A binder for this site must cover greasy leucine and tyrosine side chains while living beside charged lysines and an aspartate, which are costly to strip of water unless they gain a polar partner. The target is a LexA repressor DNA-binding domain-containing protein, and the site spans a helix and nearby loops. The binder is a nanobody, numbered sequentially along its chain rather than by an antibody scheme.

The target sequence is: MTKALLLTKKQLKVYDFINSHIDKERVPPTVREIAAHYKSVHSNVWRILRSLESSGYIKIHPAKPRGIEVLK

The starting nanobody is: QVQLQQSGGGLVQAGGSLRLSCAASGRGSPIYLTGWFRQAPGKEREFVGGINFAEGTTTYADSVRGRFTISRDDAKATVYLQMNSLKPEDTAVYYCATAFKSSTTFYESNFDIWGQGTQVTVSS

Modelled complex:
């Protein structure tokens, strides 16, 4: 399975935030926390998260609290 | 690891065009920067142009601005350097390089991996 190596600006910024949050807080951010950080609405954040998932960098676990997983 | 495979070089007459390719493959972090550098015999390697994916911007050295254009094909994980209006002084080995972290500058030390180089020769 091949990850997309070239991402859009918005995908990269959200990916950076997710990784930074995990590094600092030792858990992934919630959608609410991502939205607050970028002062964006939840629907825009979800669109970017789904694009990161389809690009192979994260998996979203819908039934789990803090369900964003960064894929290796 | 990510590897870079370069292609597209060769011999061309002055005034001509070439498109260089820098294809990324493998596994790892996403690419944040791609830079193009060149080195003529006996000279220091110099920056030609680059793309910052996190900012969505391209930057060019003064000597090539208006003649060279950087583009991307995400499906192929490839960055291109379109070189138009080539001059004999553009003759050099061209290198692409990538960084896995964001930076506002294209200093050589910011880049994590380098392509193998491709010769561009511009005859008069």
């Amino acid at each position: 399975m091949t990850k997309a190596l070239l991402l859009t600006k918005k995908q990269l910024k959200v990916y950076d935030f997710i990784n930074s949050h995990i590094d600092k807080e030792r858990v992934p951010p919630t959608v609410r926390e991502i939205a607050a950080h970028y002062k964006s609405v939840h629907s825009n954040v979800w669109r970017i998260l789904r694009s990161l998932e389809s690009s192979g960098y994260i998996k979203i676990h819908p039934a789990k609290p803090r369900g964003i997983e960064v894929l290796k | 690891q990510v590897q870079l495979q370069q292609s597209g070089g060769g011999l061309v007459q002055a005034g001509g065009s070439l498109r260089l390719s820098c294809a990324a493959s493998g596994r790892g972090s996403p690419i944040y920067l791609t830079g193009w550098f060149r080195q003529a015999p006996g000279k220091e390697r110099e920056f030609v142009g680059g793309i910052n994916f996190a900012e969505g911007t391209t930057t060019y050295a003064d000597s090539v601005r208006g003649r060279f254009t950087i583009s991307r094909d995400d499906a192929k994980a490839t960055v291109y350097l379109q070189m138009n209006s080539l001059k004999p002084e553009d003759t050099a080995v061209y290198y692409c390089a990538t960084a896995f972290k964001s930076s506002t500058t294209f200093y050589e030390s910011n880049f994590d991996i380098w392509g193998q180089g491709t010769q561009v020769t511009v005859s008069s």

All structures here come from modelling, and every binding effect is predicted by scoring those models, not measured. Each mutant is compared with the template, meaning the best design up to that point.

What does Tyr32→Leu do in CDR1? The binder's tyrosine lies against the target's Leu12 and Asp16 and hydrogen-bonds to that aspartate. The mutant is strongly disfavored by the calculation and yields no reliable binding pose. Leucine keeps hydrophobic bulk but has neither ring nor hydroxyl, so it probably leaves the carboxylate poorly served.

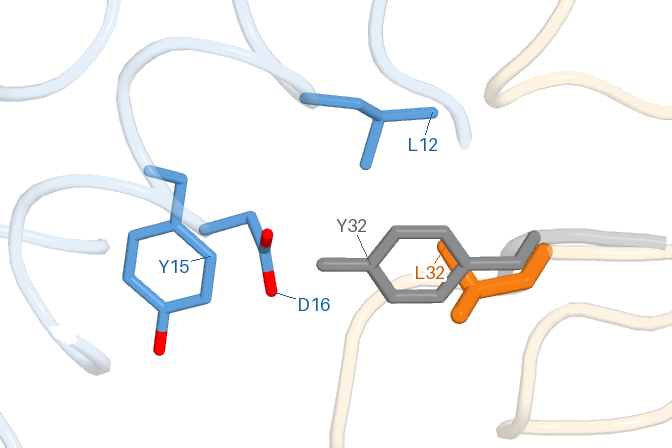
Tyr32→Leu is shown with the old side chain in gray, the new one in orange, and the target's Leu12, Tyr15 and Asp16 in blue. These views use one predicted model apiece and draw its polar contacts as dashes; a bond that most other predictions lack is treated as absent in the text.

How does Pro30→Tyr fare? This CDR1 proline nestles among the target's Leu7, Leu12, Tyr15 and Tyr57. By the score the mutant is far inferior, and the model cannot place it with confidence. A compact ring that also stiffens the loop may suit this hydrophobic hollow better than a long aromatic side chain.

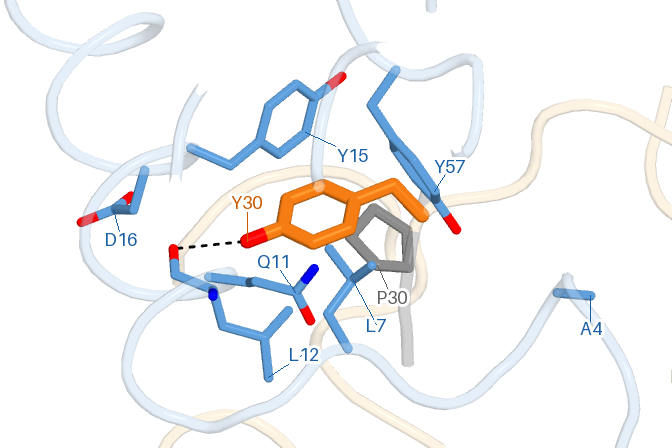
Pro30→Tyr is shown with target residues including Leu7, Leu12, Tyr15 and Tyr57.

What follows from Gly28→Trp, also in CDR1? The glycine only grazes the target's Lys3 and Tyr57. The calculation disfavors the mutant, for which no dependable pose emerges. The loop may need glycine's backbone freedom, or may lack room for an indole.

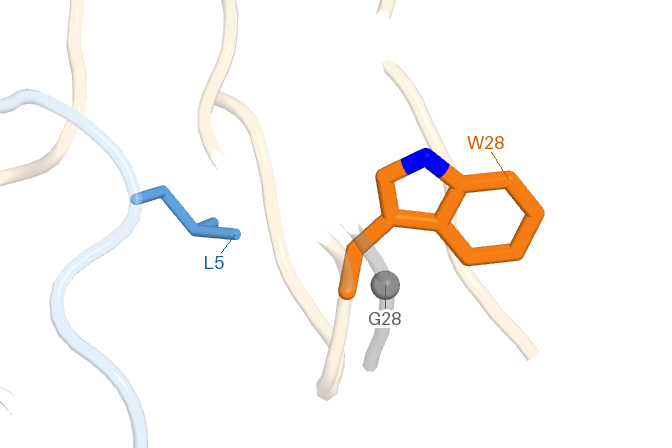
Gly28→Trp is shown beside the target's Leu5.

What about Pro30→Met/Glu55→Gln? The proline occupies the hydrophobic hollow, while Glu55 in CDR2 forms a salt bridge with the target's Lys13. This mutant is heavily disfavored, and its position on the target is uncertain. It gives up both a rigid ring and a negative charge, and either loss could contribute.

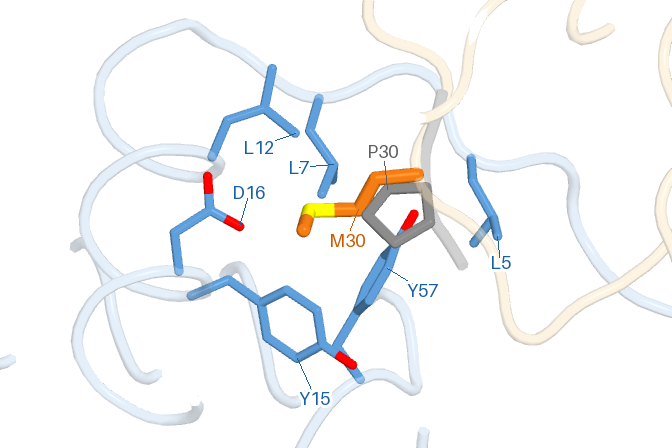
Pro30→Met is shown with target residues including Leu7, Leu12, Tyr15 and Tyr57.

What is the effect of Ala54→Tyr in CDR2? The alanine rests against the target's Leu12. The mutant is favored by the calculation and becomes the template. Tyr54 keeps that contact and extends along the helix to the target's Lys13 and Asp16, although the binder's Glu55 loses its salt bridge to Lys13. The broader surface covered by the ring seems to outweigh the lost ion pair.

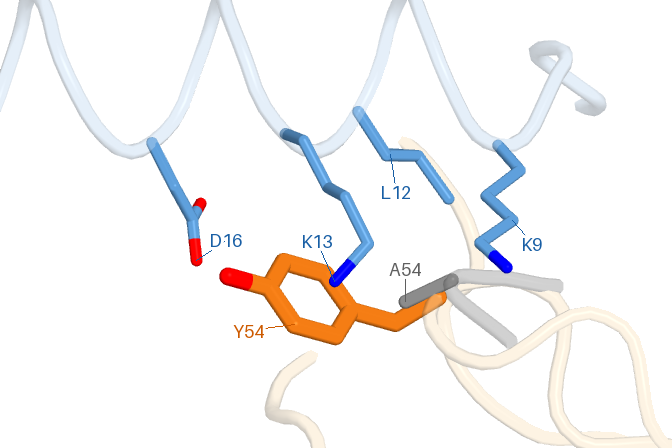
Ala54→Tyr is shown with the target's Lys9, Leu12, Lys13 and Asp16.

How does Gly26→Lys compare? This CDR1 glycine makes no consistent contact with the target. The mutant is inferior by the score, so the template stands. The lysine merely brushes the target's Leu5, which does little to explain the result; a change in loop shape is one possibility.

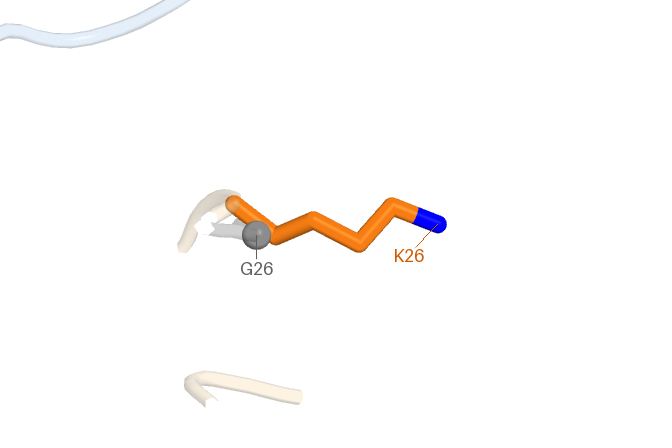
Gly26→Lys is shown with no target residue close enough to be drawn.

What happens with Arg27→Leu/Leu33→Met? Neither of these CDR1 residues touches the target steadily. The calculation strongly favors the mutant, which takes over as the template and retains Tyr54. Leu27 lightly touches the target's Leu5 and Tyr57, while Met33 still has no steady contact.

Elsewhere, the binder's Tyr54 gains a hydrogen bond to the target's Asp16, and framework Asp74 gains a backbone-to-backbone hydrogen bond with the target's Leu6. The binder's Ile31 loses its backbone bond to the target's Leu5. The nanobody appears to settle differently on the site, but the benefit cannot be assigned to either mutation alone.

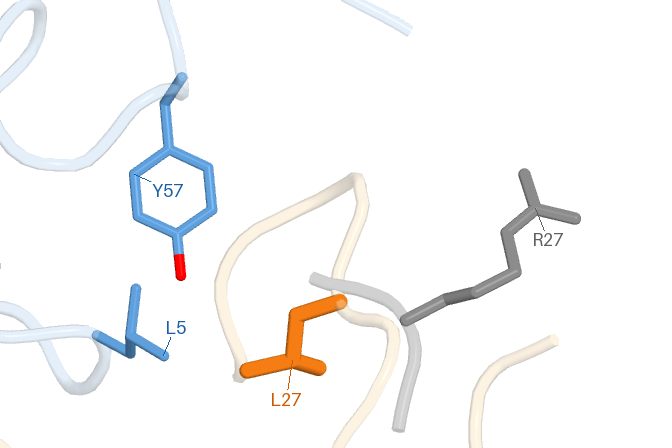
Arg27→Leu is shown with the target's Leu5 and Tyr57.

Where does Leu27→Arg/Ser29→Gln lead? In the template, Leu27 skims the target's Leu5 and Tyr57, and Ser29 skims its Tyr15 and Tyr57. The mutant is inferior by the score. The restored arginine lightly touches the target's Met1 and Lys3, and the glutamine its Leu5 and Tyr57. The binder's Ile31 regains its backbone bond, but Tyr32 loses hold of the target's Asp16 and Asp74 loses its bond to Leu6. These shifts may account for the decline, with either mutation a possible cause.

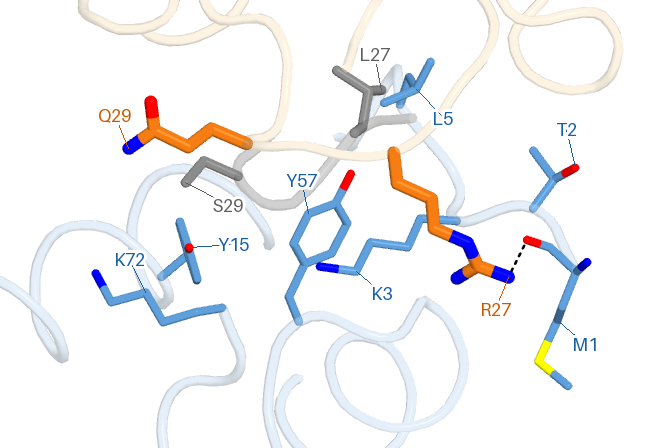
Leu27→Arg/Ser29→Gln is shown with target residues including Met1, Lys3, Leu5, Tyr15 and Tyr57.

What comes of Ser29→Ile/Tyr32→Phe? The serine sits at the edge of the target's Tyr15 and Tyr57, while the tyrosine contacts its Leu12 and hydrogen-bonds to Asp16. The mutant is strongly disfavored by the calculation. Phe32 still lies against both residues but cannot make the hydrogen bond, and Ile29 makes only glancing contacts. The binder's Ile31 backbone bond returns as the Asp74 bond to the target's Leu6 disappears. Covering a carboxylate without a hydroxyl is plausibly costly, though Ile29 may share the responsibility.

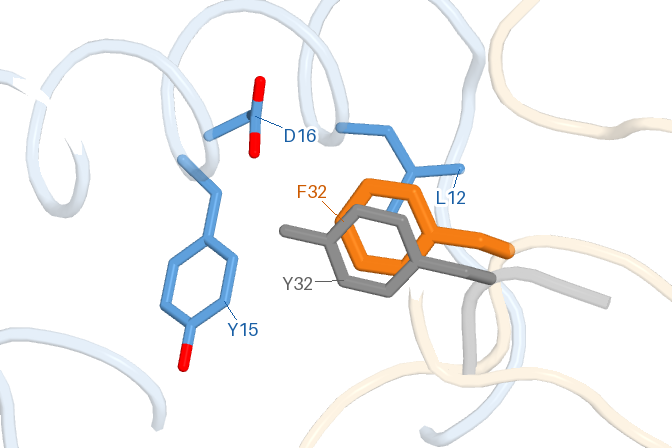
Tyr32→Phe is shown with the target's Leu12, Tyr15 and Asp16.

How is Tyr32→Gly/Gly56→Glu judged? Tyr32 engages the target's Leu12 and Asp16, whereas Gly56 in CDR2 scarcely reaches its Lys9. The score places the mutant far below the template, and no trustworthy pose is found. Removing the entire tyrosine side chain probably leaves a gap, and the glutamate's own effect cannot be separated out.

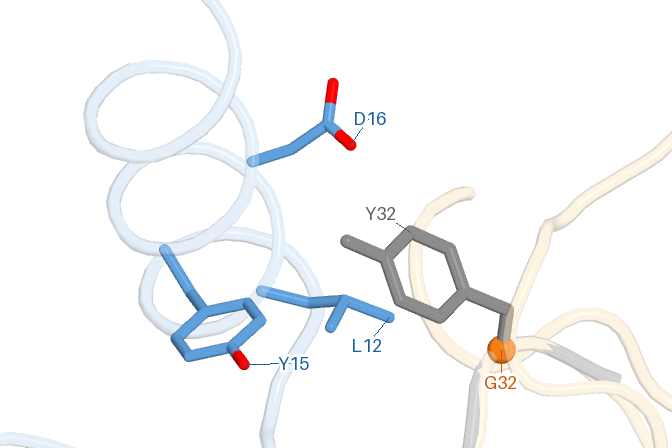
Tyr32→Gly is laid onto the template's pose, beside the target's Leu12, Tyr15 and Asp16.

What does the calculation make of Tyr32→Arg? The tyrosine both covers the target's Leu12 and donates a hydrogen bond to its Asp16. The mutant is strongly disfavored. Arginine does form a salt bridge with Asp16, but the packing against Leu12 goes, as does the hydrogen bond from the binder's Tyr54 to Asp16. Pairing the charge apparently cannot replace a side chain that serves the leucine and the aspartate together.

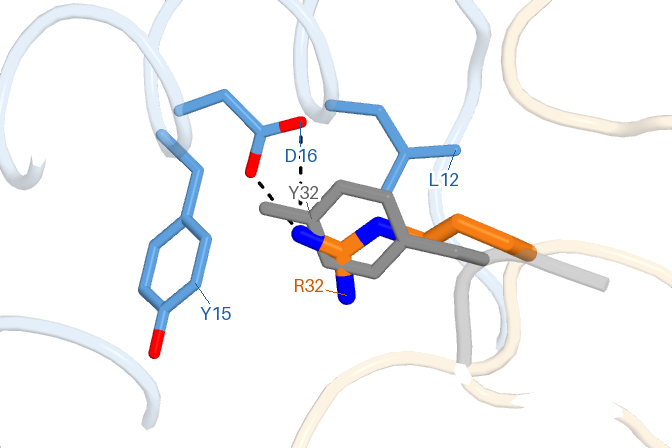
Tyr32→Arg is shown with the target's Leu12, Tyr15 and Asp16.

What results from Gly28→Leu? In this template the glycine makes faint contact with the target's Tyr57 and Leu71. The mutant is inferior by the score, despite a new backbone hydrogen bond to the target's Lys3. As with tryptophan, a bulky side chain here may disturb a loop conformation that glycine permits.

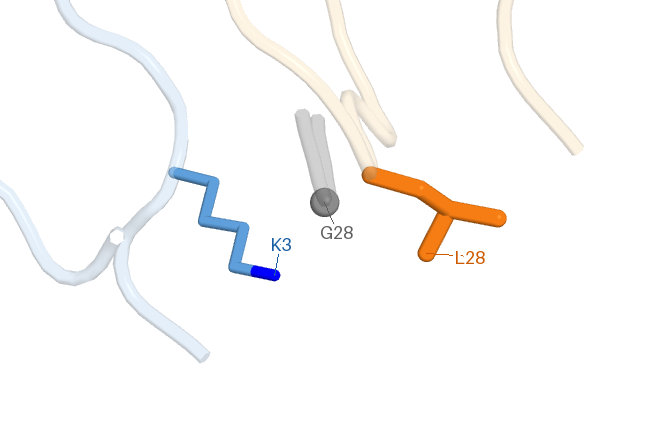
Gly28→Leu is shown beside the target's Lys3.

How does Ser29→Ile/Phe53→Ile perform? Ser29 grazes the target's Tyr15 and Tyr57, and Phe53 in CDR2 presses against its Leu6. The calculation disfavors the mutant by a wide margin. Ile29 just reaches Tyr57, Ile53 contacts the target's Leu12 instead of Leu6, and the binder's Asp74 loses its backbone bond to Leu6. Weaker engagement of that leucine is a likely factor, although neither mutation is tested alone.

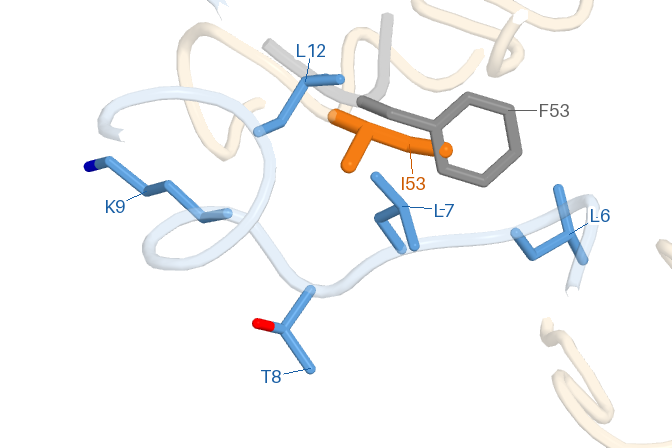
Phe53→Ile is shown with the target's Leu6, Leu7, Thr8, Lys9 and Leu12.

What happens to the design with Pro30→Arg/Ile31→Leu? The proline sits among the target's Leu7, Leu12, Tyr15 and Tyr57, and the neighboring isoleucine leans on its Leu6. The mutant is far inferior by the score and has no convincing pose. A long, charged side chain is probably ill suited to the hollow, but the altered branching at position 31 could also matter.

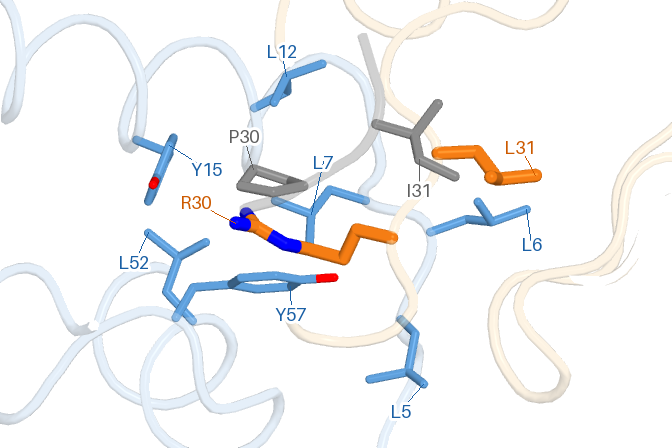
Pro30→Arg/Ile31→Leu is laid onto the template's pose, with target residues including Leu6, Leu7, Leu12, Tyr15 and Tyr57.

And Tyr32→Phe/Glu55→Trp? Tyr32 contacts the target's Leu12 and bonds to its Asp16, while Glu55 now makes a backbone hydrogen bond with its Lys9. This mutant is heavily disfavored by the calculation. Phe32 preserves the packing, but Trp55 only brushes the target's Lys9 and Lys13. Neither position 32 nor Tyr54 hydrogen-bonds to Asp16 any longer, and the binder's Ile31 backbone bond again replaces that between Asp74 and the target's Leu6. An aspartate left without these partners is a plausible cost, alongside any from the tryptophan.

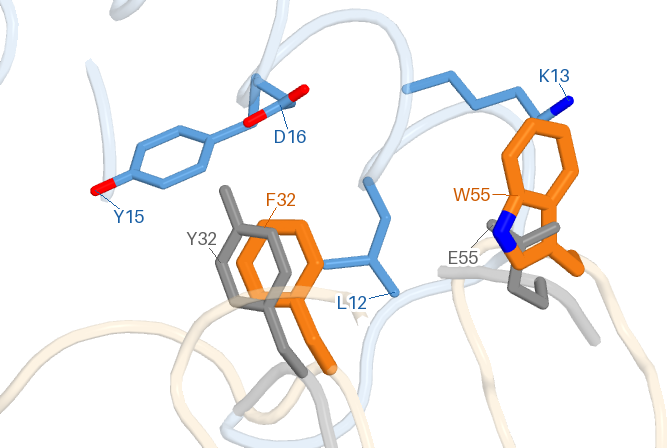
Tyr32→Phe/Glu55→Trp is shown with the target's Leu12, Lys13, Tyr15 and Asp16.

What is the outcome of Tyr32→Thr/Tyr54→Trp? Both tyrosines lie on the target's Leu12 and hydrogen-bond to its Asp16, and Tyr54 also covers Lys13. By the score the mutant is greatly inferior, with no well-defined pose. Both replacements can donate hydrogen bonds, but threonine is short and tryptophan holds its donor at a different angle, so they may fail to reproduce the tyrosines' geometry.

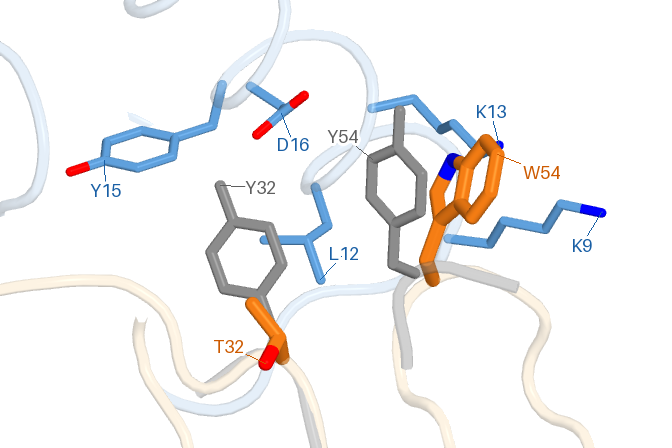
Tyr32→Thr/Tyr54→Trp is laid onto the template's pose, with the target's Lys9, Leu12, Lys13, Tyr15 and Asp16.

How does Pro30→Phe/Tyr32→Ala turn out? The proline fills the hollow beside the target's Leu7, Tyr15 and Tyr57, and the tyrosine spans its Leu12 and Asp16. The calculation strongly disfavors the mutant and cannot settle on a pose. Phenylalanine may crowd the hollow while alanine leaves the helix uncovered, in keeping with the earlier mutants at both positions.

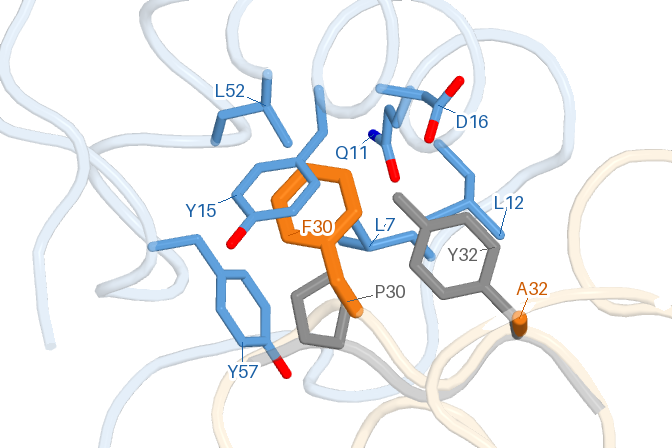
Pro30→Phe/Tyr32→Ala is laid onto the template's pose, with target residues including Leu7, Leu12, Tyr15, Asp16 and Tyr57.

What does Phe53→Tyr bring? The phenylalanine lies against the target's Leu6. The mutant is far inferior by the score. Tyr53 keeps that contact, and the binder's Leu27 and Arg72 gain packing on the target's Leu5 and Leu6, respectively. However, Tyr32 no longer packs against Asp16, and Asp74 loses its backbone bond to Leu6. The added hydroxyl finds no evident partner on the target and may nudge the interface out of alignment.

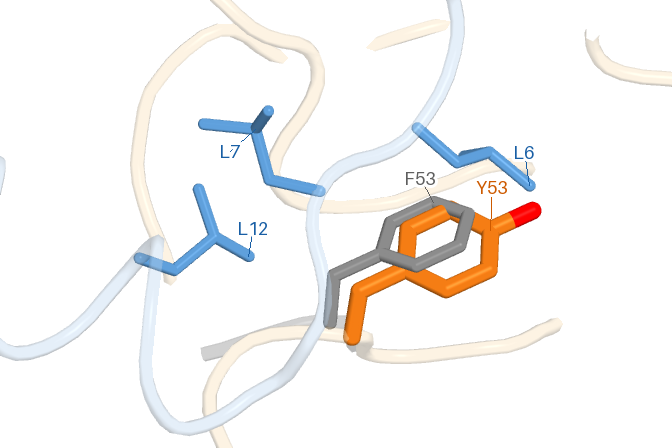
Phe53→Tyr is shown with the target's Leu6, Leu7 and Leu12.

The best design overall carries Arg27→Leu/Leu33→Met/Ala54→Tyr. It is strongly favored by the calculation over the starting nanobody, and its interface is predicted with confidence.

Its sequence is: QVQLQQSGGGLVQAGGSLRLSCAASGLGSPIYMTGWFRQAPGKEREFVGGINFYEGTTTYADSVRGRFTISRDDAKATVYLQMNSLKPEDTAVYYCATAFKSSTTFYESNFDIWGQGTQVTVSS

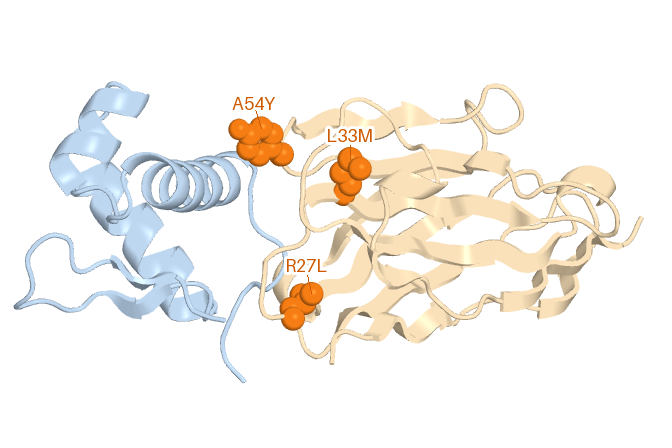
The final complex is shown with the target in pale blue, the binder in pale orange, and the side chains that differ from the start as orange spheres.

Against the target's helix, the predictions favor tyrosines at binder positions 32 and 54, whose rings cover Leu12 and whose hydroxyls can satisfy Asp16. In the hollow formed by the target's Leu7, Leu12, Tyr15 and Tyr57, they favor a compact proline at position 30. The target's Leu6 is best met by nonpolar side chains, Phe53 together with Ile31.

The modelled framework also carries part of the interface. The binder's Arg72 hydrogen-bonds to the backbone of the target's Leu7, Asp74 pairs backbones with its Leu5 and Leu6, and Ala77 rests on Leu5, though none of these positions is varied here. Leu27 and Met33 are favored as a pair, perhaps by shaping CDR1.

The predictions argue against bulky replacements for the glycines at 26 and 28, large side chains at 30, a hydroxyl at 53, and every substitute tried for Tyr32. A salt bridge alone is no guarantee of stronger predicted binding: the favored designs combine close hydrophobic packing with well-placed hydrogen bonds to the target's Asp16 and its loop backbone.